# Substitutions in an antibody against a PepSY-like protein

The target is a beta-lactamase-inhibitor-like PepSY-like domain-containing protein from unclassified Sphingobacteriales.

Target sequence: MKNLILLAALFLSINAFAADKNPTVSDRVLKTFNQLFADAQDVHWSSIGKYTEASFKNGDVRTRAFLDKKGVLVKTIRYYNEEGLPFDVLYKVKKAYTRHDIWGVVEVSDCKATSYRITLKDHKNWYHVDVDAQGDIMLYKKYKRADA

Starting antibody Fv, each chain numbered sequentially: VH: QVQLQQSDAELVKPGASVKISCKASGYTFTSYFMHWVKQKPEQGLEWIGYIYPIFDTTKYNEKFKGKATLTADKSSSTAYMQLNSLTSEDSAVYFCKMGLYSYWGQGTTLTVSS VL: DIVMTQSQKFMSTSLGNRVSVTCKASQNIGLLLAWFQQKPGQSPKTLIYSASNRASGVPDRFTGSGSGTDFTLTINNVQSEDLAEYFCQQSYSSTPTFGGGTKLEIK

Every structure and binding outcome here is computed, not measured.

## VH leucine 100 to asparagine

Problem: In CDR-H3, Leu100 hydrogen-bonds through its backbone to target Asp136. What does a polar side chain change?

Solution: Asparagine is predicted to boost binding and enters the baseline. It keeps that bond, rests against target Asp136 and Met138, and hydrogen-bonds to the Ile137 backbone, probably explaining the gain.

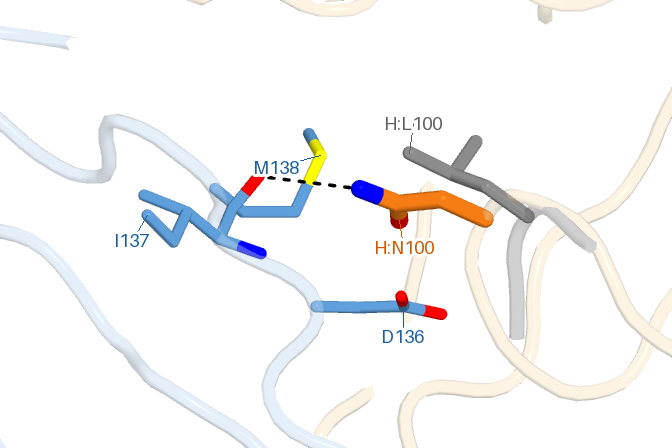
VH leucine 100 (gray) to asparagine (orange), with target Asp136, Ile137 and Met138 (blue). Here and below, any dashes link polar atoms that lie close in one sampled model; the description keeps to bonds found in a majority of the models.

## VH lysine 59 to phenylalanine

Problem: Lys59 in CDR-H2 hydrogen-bonds to the backbone of target Tyr140. Can a ring replace it?

Solution: The calculation strongly disfavors this variant and finds no reliable binding arrangement. In this background, the ring may not repay the lost bond.

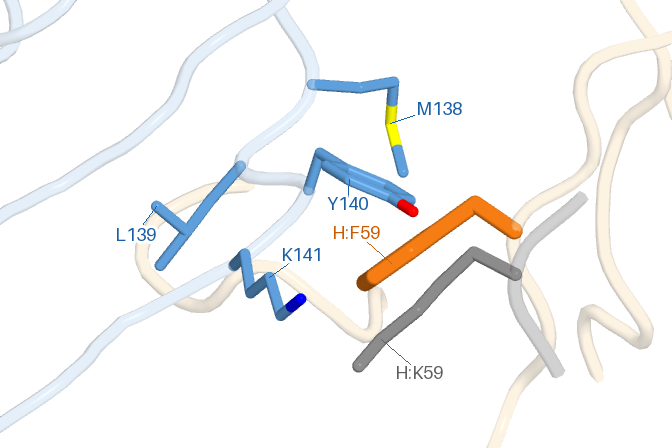
VH lysine 59 to phenylalanine, overlaid on the baseline pose near target Tyr140.

## VH tyrosine 52 to aspartate, VL serine 93 to leucine

Problem: Tyr52 in CDR-H2 touches target Asp130 and Asp132 and hydrogen-bonds to Ser115 and the Val131 backbone. Ser93 in CDR-L3 grazes target Leu139. How do aspartate and leucine fare?

Solution: They are predicted to diminish binding sharply, leaving the placement uncertain. Repulsion between aspartates is plausible, but neither substitution is isolated.

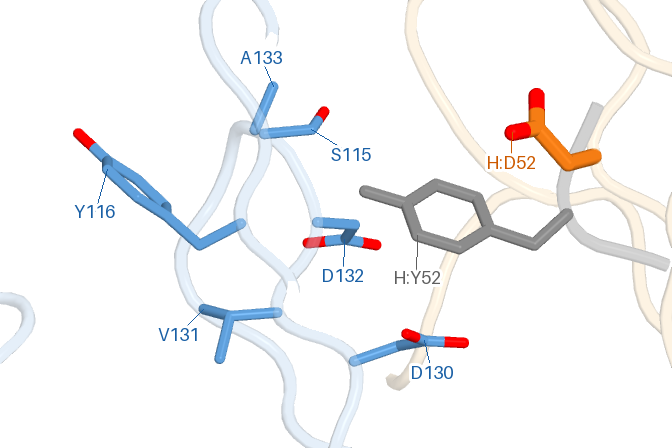
VH tyrosine 52 to aspartate, overlaid near target Asp130 and Asp132.

## VL serine 94 to arginine

Problem: Ser94 in CDR-L3 lies against target Leu139. Does a long, charged side chain suit it?

Solution: Arginine is heavily disfavored by the calculation. No convincing complex emerges, perhaps because space is tight.

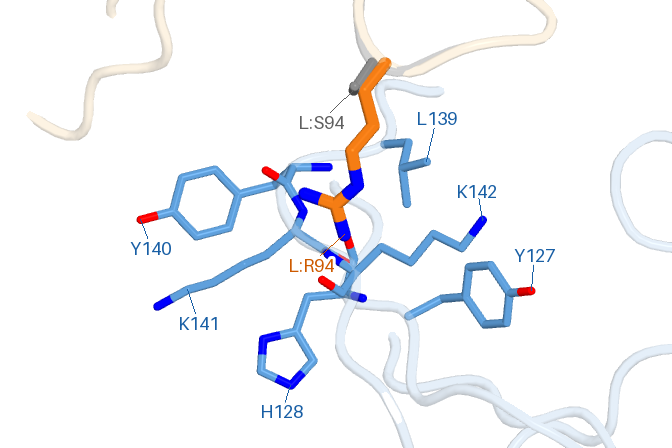
VL serine 94 to arginine, overlaid near target Leu139 and Lys141.

## VH tyrosine 32 to threonine, VL serine 94 to glycine

Problem: Tyr32 in CDR-H1 touches target Ala133 and Gln134, while VL Ser94 meets target Leu139. What if both shrink?

Solution: The calculation favors the pair, which joins the baseline. Thr32 retains target Gln134, and Gly94 brushes target Met138 and Leu139. VH Lys59 shifts its bond to the target's Leu139 backbone, while VH Ser31 loses one to target Ser115. Smaller residues may let the antibody resettle, though neither earns separate credit.

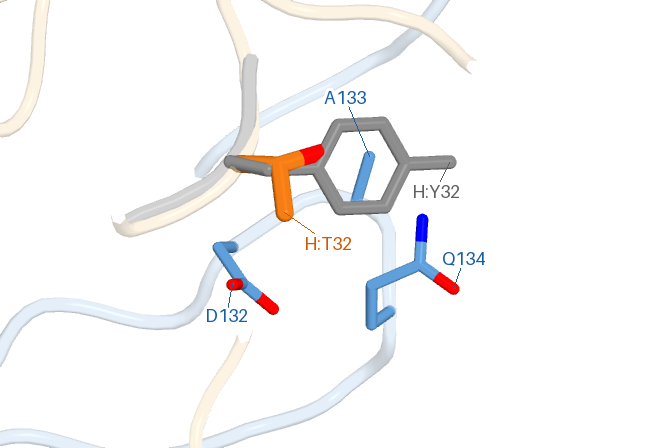
VH tyrosine 32 to threonine, with target Ala133 and Gln134.

## VH tyrosine 52 to arginine, VH isoleucine 54 to threonine

Problem: Tyr52 faces the target's aspartates, and its CDR-H2 neighbor Ile54 touches target Val108 and Ser115. Does more polarity matter?

Solution: Predicted binding is about level, so the baseline stays. Arg52 forms a salt bridge with target Asp130, possibly offset by repulsion from target Arg117. Thr54 keeps both contacts.

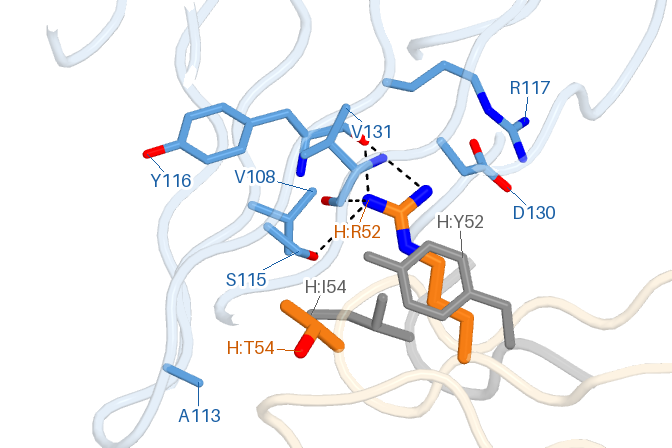
VH tyrosine 52 to arginine and isoleucine 54 to threonine, with target Val108, Arg117 and Asp130.

## VH asparagine 100 to aspartate, VL glycine 94 to proline

Problem: Asn100 hydrogen-bonds to target Asp136 and Ile137, and Gly94 skims target Met138 and Leu139. What do charge and rigidity bring?

Solution: Predicted binding falls steeply, with no dependable pose. Aspartate lacks the amide's hydrogen-bond donor and may repel target Asp136, or proline may distort its loop.

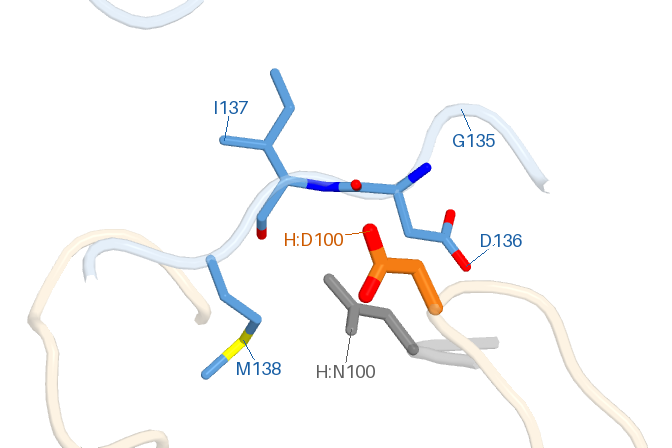
VH asparagine 100 to aspartate, overlaid near target Asp136 and Ile137.

## VH phenylalanine 33 to leucine, VL leucine 32 to isoleucine

Problem: Phe33 in CDR-H1 spans target Asp130, Asp132 and Asp136 through Met138. Leu32 in CDR-L1 touches target Ala96. Are hydrophobic residues interchangeable here?

Solution: The calculation strongly disfavors the pair and cannot place the antibody reliably. Losing the broad ring is a likely cause, although isoleucine may contribute.

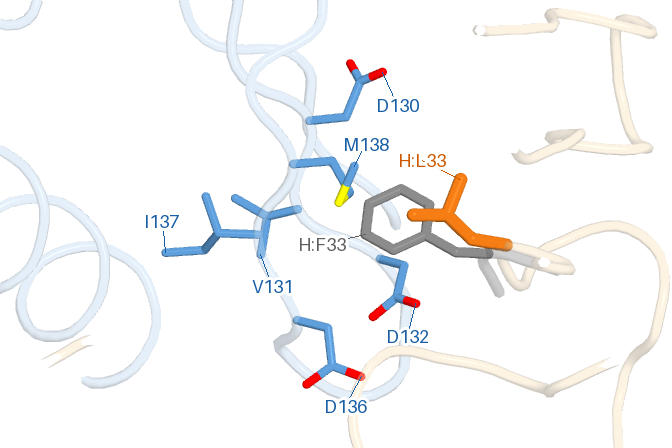
VH phenylalanine 33 to leucine, overlaid near target Asp130, Asp132 and Met138.

## VH threonine 32 to histidine, VL leucine 32 to methionine

Problem: These residues meet target Gln134 and Ala96, respectively. What does longer reach do?

Solution: The calculation is roughly indifferent, and neither is kept. His32 still touches target Gln134, and Met32 adds target Ile137, without evident benefit.

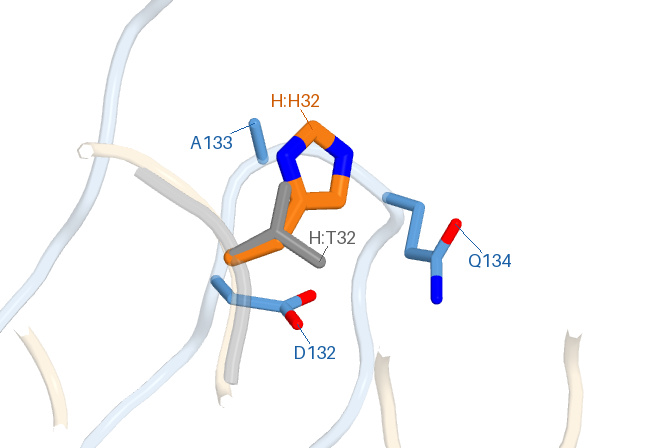
VH threonine 32 to histidine, with target Gln134.

## VH threonine 28 to lysine

Problem: Thr28 in CDR-H1 rests on target Lys112 and Ala113. How does lysine compare?

Solution: It is predicted to diminish binding greatly, and no trustworthy pose results. Repulsion from target Lys112 may be responsible.

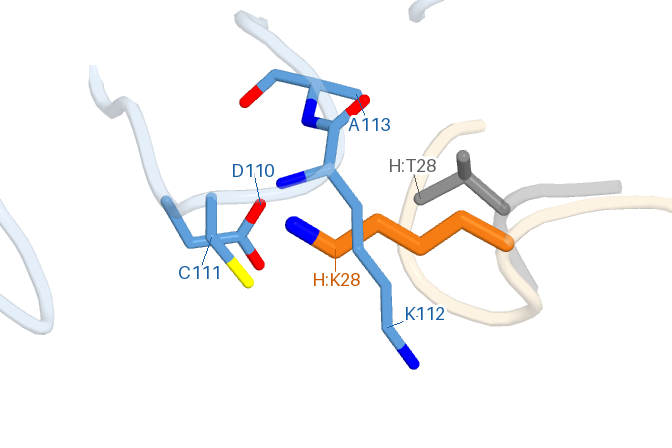
VH threonine 28 to lysine, overlaid near target Lys112 and Ala113.

## VH threonine 28 to leucine

Problem: With Thr28 still against target Lys112 and Ala113, what about leucine?

Solution: Predicted binding hardly changes, and threonine stays. Leucine keeps both contacts and adds target Ala133, suggesting that lysine's difficulty is charge more than bulk.

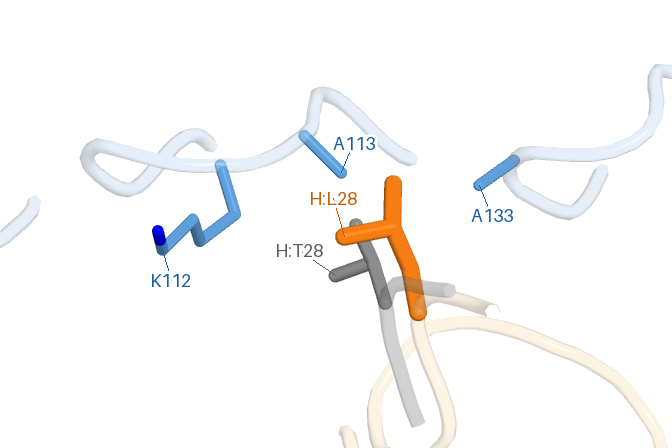
VH threonine 28 to leucine, with target Lys112, Ala113 and Ala133.

## VH tyrosine 50 to arginine, VH tyrosine 52 to isoleucine

Problem: In CDR-H2, Tyr50 touches target Met138, and Tyr52 hydrogen-bonds to target Ser115 and Val131. Can both rings go?

Solution: The variant is strongly disfavored by the calculation. Arg50 forms a salt bridge with target Asp130 but approaches target Arg117, while Ile52 retains only target Asp130. Repulsion and lost tyrosine contacts may outweigh the bridge.

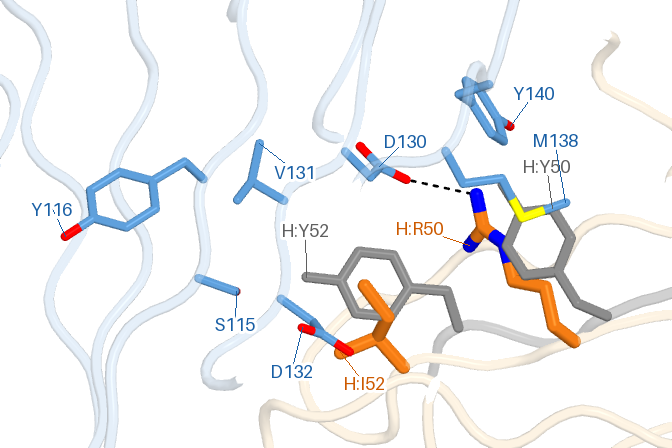
VH tyrosine 50 to arginine and tyrosine 52 to isoleucine, with target Ser115, Asp130 and Met138.

## VH tyrosine 52 to alanine, VH lysine 59 to phenylalanine

Problem: Tyr52 still bonds to target Ser115 and Val131, and Lys59 to the target's Leu139 backbone. What happens when both become nonpolar?

Solution: Together they are predicted to boost binding, and both are kept. Ala52 makes no lasting contact, and Phe59 lies against target Tyr140. VH Tyr50 gains a hydrogen bond to target Asp130, and VH Trp47 reaches target Met138, though VH Phe33 loses its bond to target Asp132. Since phenylalanine 59 alone is disfavored, its fit may depend on alanine 52 or the intervening VH 32 and VL 94 substitutions.

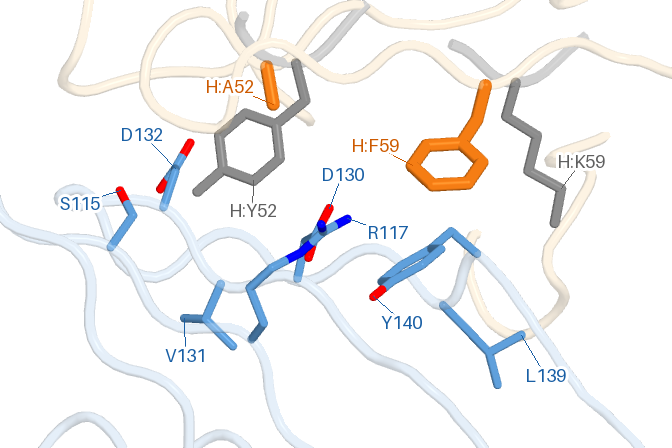
VH tyrosine 52 to alanine and lysine 59 to phenylalanine, with target Ser115, Asp130 and Tyr140.

## VH isoleucine 54 to threonine, VL proline 96 to arginine

Problem: Ile54 now covers target Val108, Asp110 and Ala113 through Ser115. Pro96 in CDR-L3 touches target Met138. Do polar replacements fit?

Solution: Predicted binding drops markedly. Thr54 retains only target Val108 and Ser115. Arg96 keeps target Met138 and bonds to the Ile137 backbone, but VL Tyr92 loses target Tyr97. Threonine is tolerated in an earlier pairing, which tentatively points to arginine.

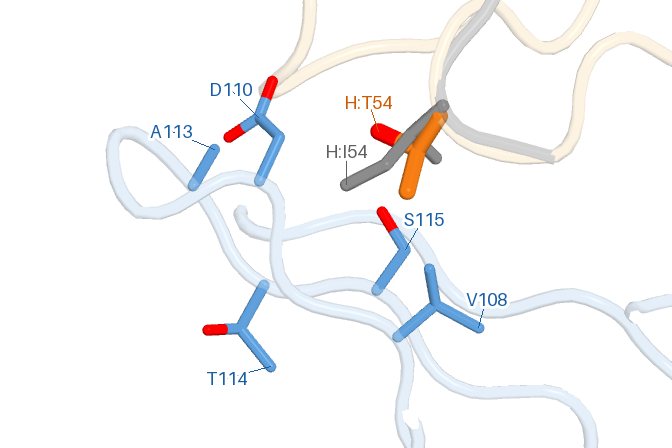
VH isoleucine 54 to threonine, with target Val108, Asp110 and Ser115.

## What the target asks of a binder

The best design carries VH Thr32, Ala52, Phe59 and Asn100 with VL Gly94, and the calculation favors it greatly over the start.

Final sequence: VH: QVQLQQSDAELVKPGASVKISCKASGYTFTSTFMHWVKQKPEQGLEWIGYIAPIFDTTFYNEKFKGKATLTADKSSSTAYMQLNSLTSEDSAVYFCKMGNYSYWGQGTTLTVSS VL: DIVMTQSQKFMSTSLGNRVSVTCKASQNIGLLLAWFQQKPGQSPKTLIYSASNRASGVPDRFTGSGSGTDFTLTINNVQSEDLAEYFCQQSYSGTPTFGGGTKLEIK

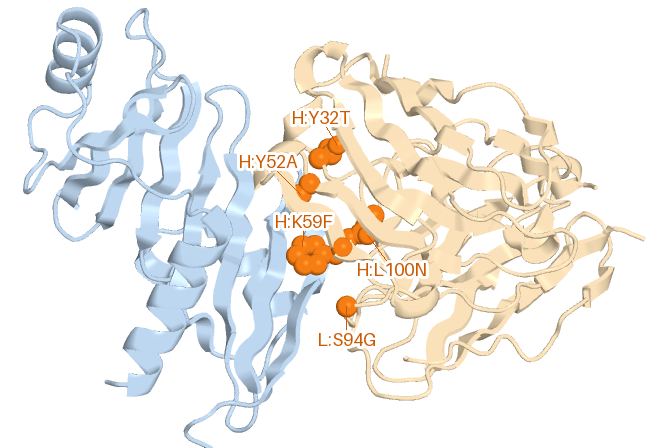
The final complex, with the target pale blue, the antibody pale orange and substituted side chains as orange spheres.

The predictions favor nonpolar and aromatic cover for the target's strands: VH Phe33 over target Asp130 through Asp132, VH Ile54 and Phe55 around target Val108, and VH Trp47, VH Tyr50 and VL Pro96 around target Met138. They also favor a neutral amide at VH 100 that bonds to the target backbone, and small residues at VL 94. A ring at VH 59 against target Tyr140 is favored only in combination, here with alanine at VH 52.

They disfavor lysine at VH 28 and arginine at VL 94. Paired substitutions also caution against shrinking VH Phe33, placing acids beside the target's aspartates, or putting arginine against its Met138.